Designing a nanobody against a cyanobacterial DUF5340 protein

How can a binder cover nonpolar side chains while satisfying the charged and polar groups beside them? That is the problem at this largely helical site on the DUF5340 domain-containing protein from Cyanophyceae, where leucine, isoleucine and proline lie among glutamates, lysines and arginine.

Target sequence: MEPIPLPSPIHYELILQLLEKQTMTSVGNNQDLRNQVNQLIITLRKAASQQKRLEEACQVSSIVIDHRWSINHLPDKVDCS

Starting nanobody (VHH): QVQLVESGGGSVQAGGSLRLSCAASGNENSWIRMGWFRQGPGKEREGVASIFSLLGWTYYTDSVKGRFTISQDNAKNTIYLQMNSLKPEDTAMYFCAGLVLDEGYDGSIVITEYWGRGTQVTVSS

Co-folded model of the target and the binder:
Amino acid sequence: MEPIPLPSPIHYELILQLLEKQTMTSVGNNQDLRNQVNQLIITLRKAASQQKRLEEACQVSSIVIDHRWSINHLPDKVDCS
Amino acid sequence: QVQLVESGGGSVQAGGSLRLSCAASGNENSWIRMGWFRQGPGKEREGVASIFSLLGWTYYTDSVKGRFTISQDNAKNTIYLQMNSLKPEDTAMYFCAGLVLDEGYDGSIVITEYWGRGTQVTVSS
């Protein structure tokens, strides 16, 4: 059984923190922009929730998840010296 | 400066409970994830539990699931570890750790780990 790679939850956390703590504050009293930012936050939270459900399904099936920060991996080739 | 200070450790008999606290200072509003690690005598440090600050998602190592609960109070910049049904194998130094997001010199994203000094938990049979 090989691990399934999924994005680290760090990526969702970073984007949500930026939107909620900085972007929403910066749009101030502009109601139209506030609504658009709020919709973006809602969409992202829905995507994060969908990944959480996928992770839970993997656990029920005893499938290991590999949370990855980046798509670029360096192989362990330095040790063949 | 950034500091993580653990408290709540001590000695307890098997089956007992303890609650650990970790207070964070010097970096309000930028913790990405905080958590607990432990190191028993002659063993490697292992992750125990973690929580993502805004998402609220929690993760646990298999050996503590159902017995330990991580929680947070973001207003106090503090996380907790409720440890129930303690076993002798839970004996370890427990460390608080946190991840901070920084922007690097060239605009890149840098994630830095901060660690507390640890608090001892001893569970006797």

All structures and binding effects here are computed, and confirming them would take experiments. Numbering runs sequentially along each chain, without an antibody scheme. Mutations are always in the nanobody, whose binding loops are CDR1, CDR2 and CDR3. Each round modifies the incumbent, the best design so far, and is judged against it; only improvements carry forward.

Round 1. What do L54->F and L55->V in CDR2 do? Result: Predicted affinity decreases sharply. Both original leucines touch target L16 and make backbone hydrogen bonds to target E13. The variant cannot be placed reliably, so a poor fit of the larger ring or shorter valine is only an inference.

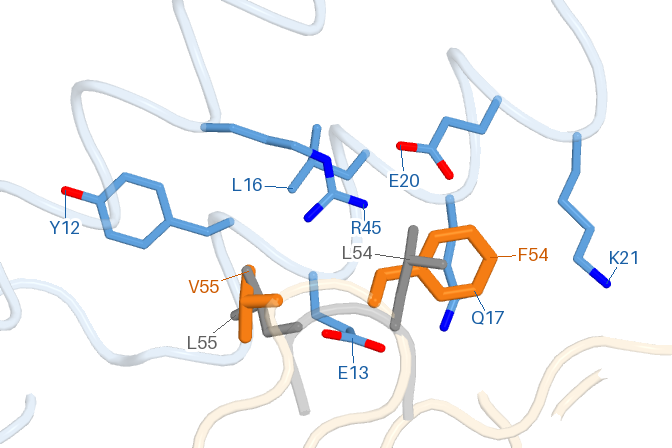
L54->F and L55->V near target E13, L16 and E20, with old side chains gray, new ones orange and target residues blue. In every panel, a dashed line is a polar contact in that particular model; only those that persist from model to model count as bonds in the text.

Round 2. How do I32->R in CDR1 and F52->T in CDR2 fare? Result: The modelled interaction gets weaker. The incumbent's I32 and F52 together cover target P9, I10, E13 and L14. The new binding geometry is uncertain, but polar replacements plausibly suit this mostly nonpolar patch less well.

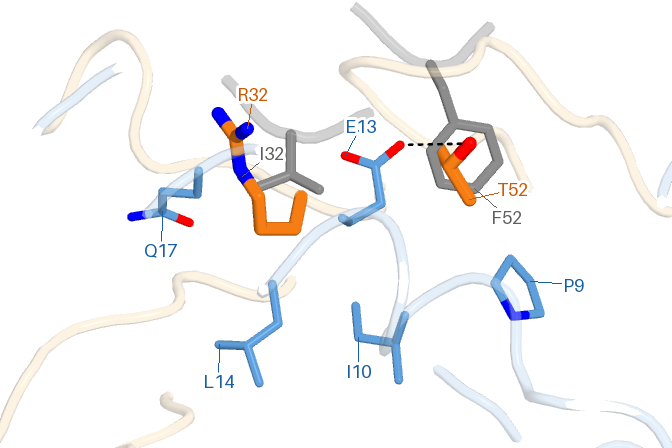
I32->R and F52->T beside target P9, I10, E13 and L14.

Round 3. What happens with I32->L and L55->V? Result: The pair is predicted to be very harmful. Binder I32 normally meets target I10, E13 and L14, while binder L55 meets E13 and L16. No dependable complex emerges. Sharing valine with round 1 makes it a suspect, though neither round isolates it.

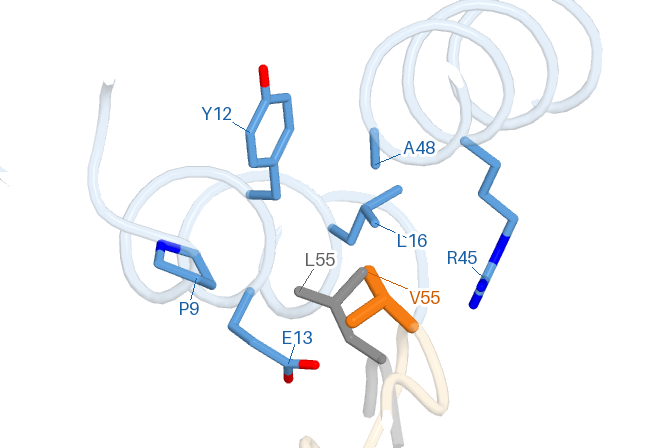
L55->V near target Y12, E13 and L16.

Round 4. What if I32->L accompanies W57->F in CDR2? Result: The modelled interface improves, giving a new incumbent. Binder L32 keeps isoleucine's partners, and the smaller F57 stays against target A48 and K52 but leaves P9. Binder T58 gains a backbone hydrogen bond to target K52 and binder Y59 settles against target E55, although binder I109 leaves target W69. The smaller ring may let CDR2 seat better, and valine now looks the likelier problem in round 3.

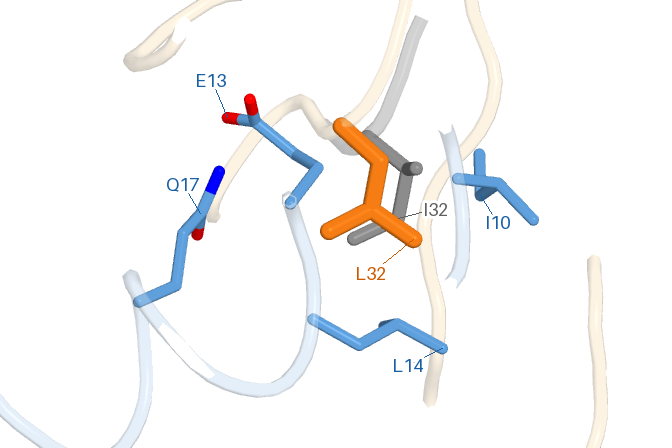
I32->L beside target I10, E13 and L14.

Round 5. What follows from L32->F and R33->S in CDR1, plus S53->T in CDR2? Result: Predicted affinity decreases greatly. In the incumbent, R33 hydrogen-bonds to the backbone of target S81, and S53 makes a backbone hydrogen bond to target E13. Added bulk at 32 or 53 might crowd the helix, but the variant's placement is unresolved.

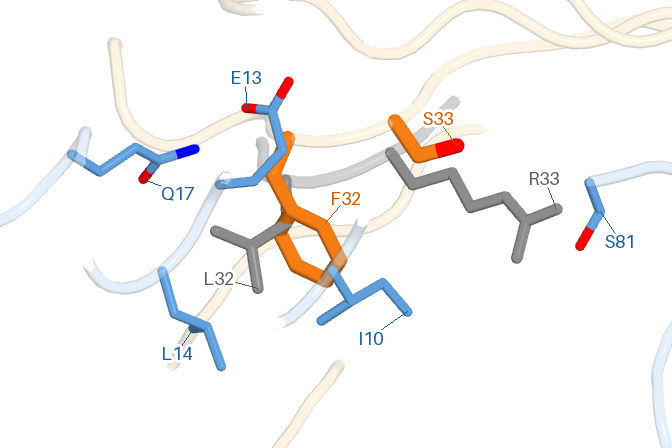
L32->F and R33->S with target I10, L14 and S81.

Round 6. How do L54->Y, F57->Y and the CDR3 mutation L101->G fare? Result: The modelled interface deteriorates badly. The tyrosines add hydrogen bonds to target R45 and the backbone of A48 and S49, but glycine gives up target L14. Binder L55, T58 and Y59 also lose contacts with target Y12, K52 and P9, respectively. The new bonds apparently cannot repay these losses.

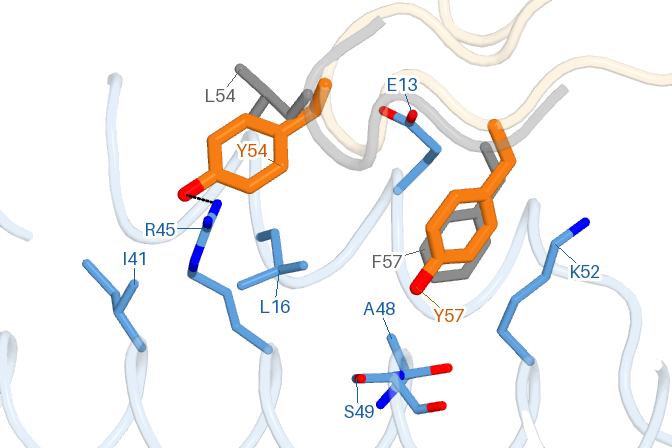
L54->Y and F57->Y near target R45, A48, S49 and K52.

Round 7. What do L55->F, F57->L and L101->I do? Result: The modelled interaction gets much weaker. The replaced residues cover target Y12, L14, L16, A48 and K52, among others. All three stay hydrophobic, suggesting that shape matters, although no trustworthy arrangement shows how.

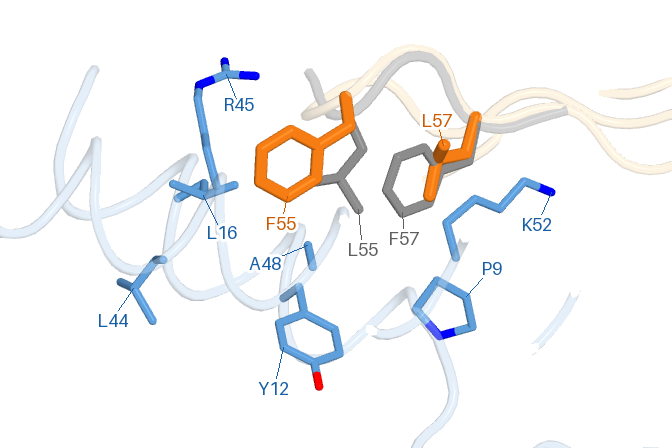
L55->F and F57->L laid onto the earlier pose, near target Y12, L16, A48 and K52.

Round 8. What comes of W31->S and L32->I in CDR1, with F52->L? Result: Predicted affinity decreases. Binder S31 retains the backbone hydrogen bond to target Q17, and I32 retains leucine's contacts. Binder L52, however, reaches only target P9, dropping I10 and E13, while binder Y59 loses target E55 and H67. Reduced coverage by CDR2 is a plausible cause.

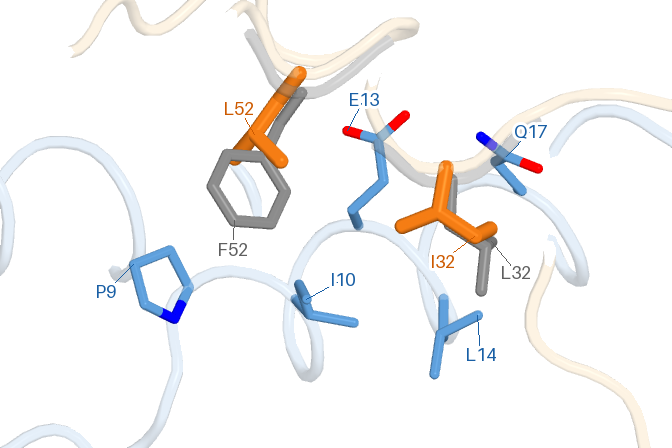
L32->I and F52->L beside target P9, I10 and E13.

Round 9. How does CDR2 respond to L55->M and Y59->E? Result: These mutations are predicted to be highly harmful. Binder Y59 lies against target P9, E55 and H67 and hydrogen-bonds to E55. Glutamate removes the ring and could repel E55, but the model offers no reliable geometry for either replacement.

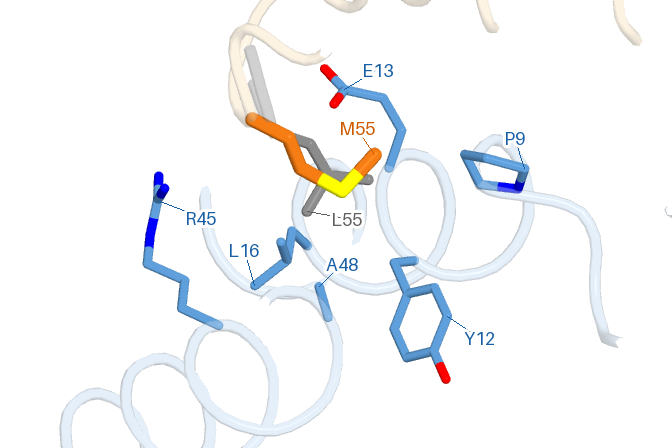
L55->M near target Y12, E13 and L16.

Round 10. What about L32->I, L54->G and L55->F? Result: The modelled interaction gets far weaker. Binder L54 spans target L16, Q17 and E20. Glycine removes that side chain and may loosen the loop, while phenylalanine adds bulk next door. Where this variant sits remains unclear.

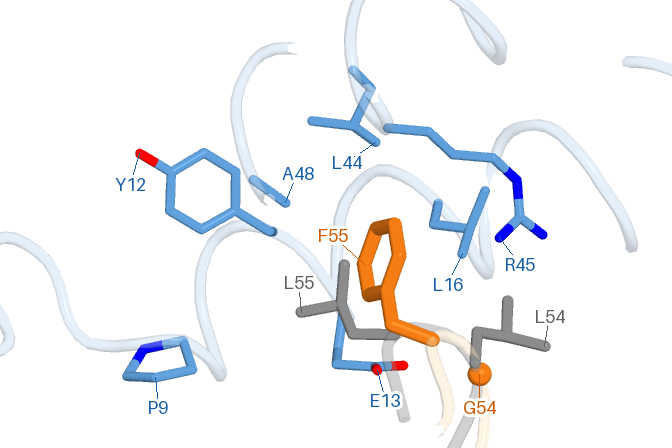
L55->F and L54->G near target E13, L16 and R45.

Round 11. What is the effect of S50->T in CDR2 and I109->L in CDR3? Result: Predicted affinity increases, and both mutations join the incumbent. Binder L109 reaches target L18, where isoleucine had no stable contact, and binder L99 now meets target W69. Extra nonpolar contact may explain the gain. Position 50 has no lasting target partner before or after, but could act indirectly.

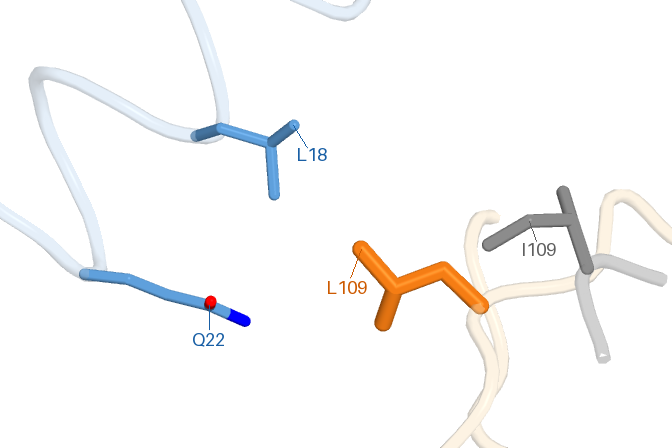
I109->L near target L18 and Q22, with the old binder laid onto the new pose.

Round 12. How do L32->V, L54->R and L55->F fare? Result: The modelled interface deteriorates severely. Binder R54 forms salt bridges with target E13 and E20 but approaches positively charged R45. Positions 54 and 55 lose their backbone hydrogen bonds to target E13, with the new ring lying against L16, R45 and A48. The shorter binder V32 keeps only target E13. These disruptions seem to outweigh the salt bridges.

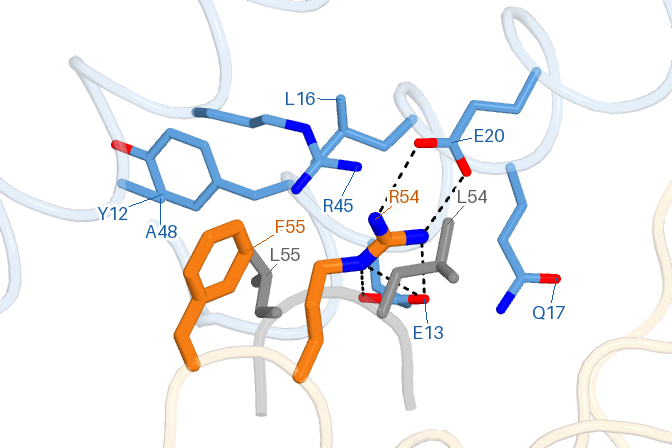
L54->R and L55->F among target E13, L16, E20 and R45.

Round 13. What if L54->R comes with G104->L and E113->S in CDR3? Result: The modelled interaction gets stronger, and all three carry forward. Binder R54 forms a salt bridge with target E20 and preserves the backbone hydrogen bonds to E13 and R45, despite the latter's like charge. Neither CDR3 position contacts the target consistently, before or after. Arginine plausibly helps when binder L32 and L55 remain, though its contribution is not isolated.

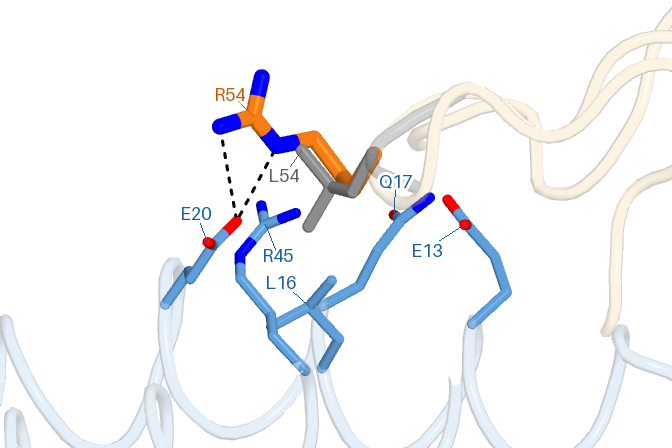
L54->R among target E13, Q17, E20 and R45.

Round 14. What do R33->N in CDR1 and L99->N in CDR3 do? Result: Predicted affinity decreases steeply. Binder N33 rests against target I10, which arginine only grazes. Binder N99, however, merely brushes target W69 and C80, whereas leucine sits against W69. Losing a nonpolar partner for that ring may be the cost.

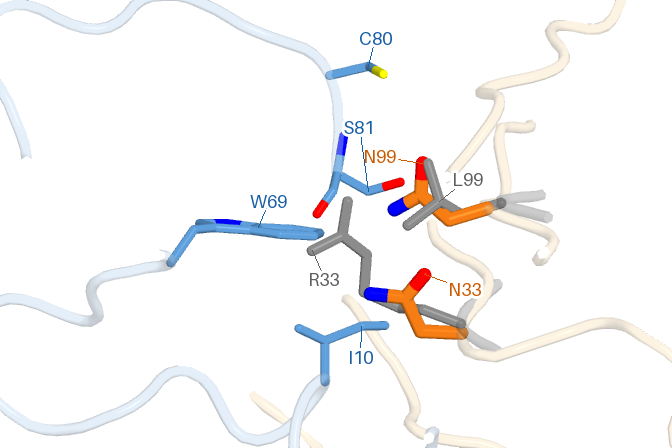
L99->N and R33->N with target I10, W69 and C80.

Round 15. What follows from F52->L, L55->I and Y59->F? Result: Together they are predicted to be very harmful. Binder L52 loses target I10, and binder I55 loses target Y12. Lacking the hydroxyl, binder F59 cannot hydrogen-bond to target E55 and keeps only P9. Even conservative replacements appear to erode the fit.

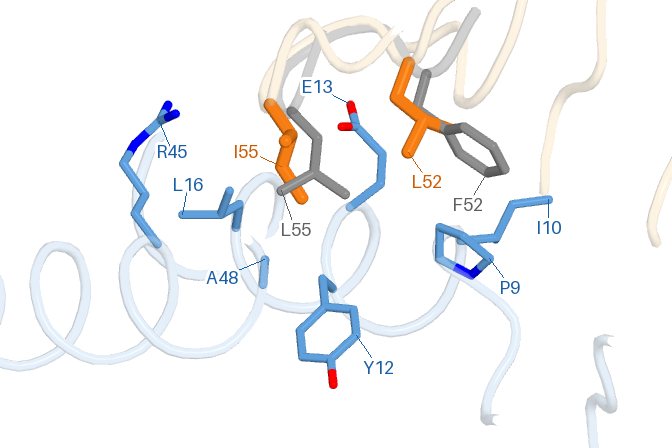
L55->I and F52->L near target P9, I10 and Y12.

Round 16. What happens with L55->Y and Y59->R? Result: The modelled interaction gets much weaker. Tyrosine may be too large for leucine's place beside target Y12 and L16, and arginine could repel target K52, which binder Y59 touches. Without a credible placement, both explanations are tentative.

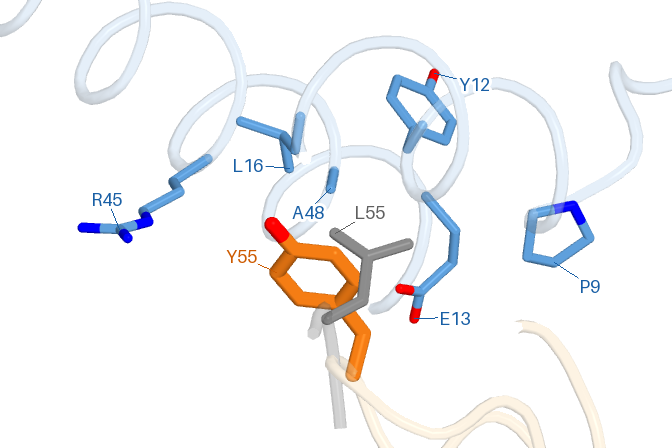
L55->Y near target Y12, E13 and L16.

Round 17. How do R54->Q and Y59->N fare? Result: The modelled interface deteriorates greatly. Binder Q54 keeps its backbone hydrogen bonds but loses target L16 and the E20 salt bridge. Binder N59 has no persistent target partner, and binder T58 loses its bond to target K52. The shorter amides seem to replace neither charge nor ring.

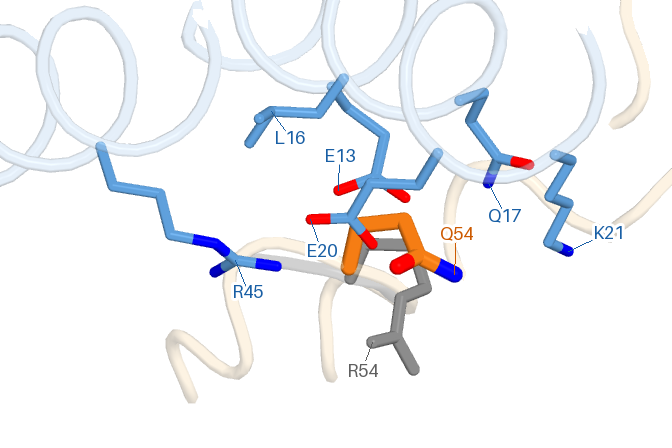
R54->Q beside target E13, L16 and E20.

Round 18. What comes of F52->I and Y59->Q? Result: Predicted affinity decreases sharply. Binder I52 keeps phenylalanine's partners, but binder Q59 only skims target H67. The nanobody shifts, and its S53 and R54 lose backbone hydrogen bonds to target E13, suggesting that one or both rings help position CDR2.

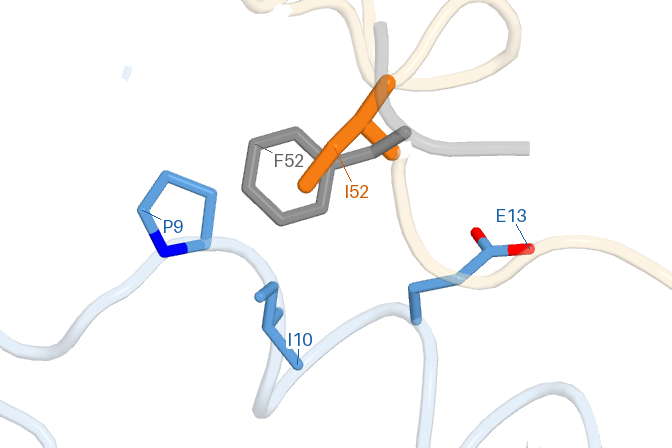
F52->I beside target P9, I10 and E13.

The best design overall comes from round 13. It carries I32->L, S50->T, L54->R, W57->F, G104->L, I109->L and E113->S, and its modelled interface is far better than the starting one.

Final sequence: QVQLVESGGGSVQAGGSLRLSCAASGNENSWLRMGWFRQGPGKEREGVATIFSRLGFTYYTDSVKGRFTISQDNAKNTIYLQMNSLKPEDTAMYFCAGLVLDELYDGSLVITSYWGRGTQVTVSS

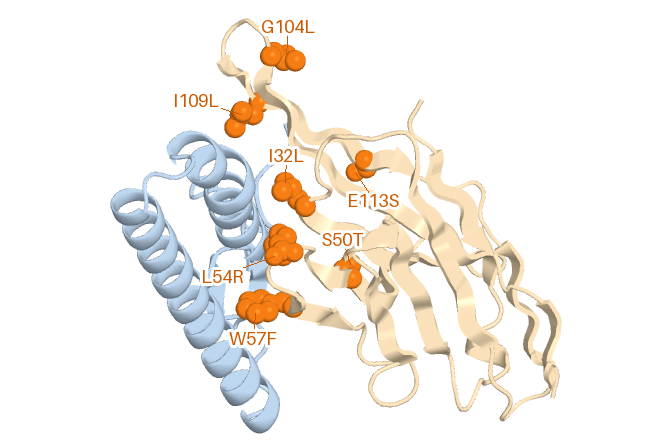
The whole final complex, with the target pale blue, the binder pale orange and side chains that differ from the start as orange spheres.

What does this target want from a binder? The predictions favor an interface centred on CDR2, with backbone hydrogen bonds from binder positions 53 to 55 to target E13. Around these, they favor leucine at 32 and phenylalanine at 52 over target P9, I10 and L14, and leucine at 55 against target Y12 and L16. Arginine at 54 suits target E20, phenylalanine at 57 suits target A48 and K52, and tyrosine at 59 supplies both a ring and a hydrogen bond to target E55. In the final model, binder S30 and W31 add hydrogen bonds around target Q17 and K21, while nonpolar binder L99 and I111 cover target W69; the contact made by binder L109 does not persist.

Because mutations come in groups, individual preferences remain inferences. Still, the predictions argue against reshaping binder L55, replacing F52 or Y59, making position 99 polar, or trading close nonpolar contact and backbone hydrogen bonds for new polar interactions.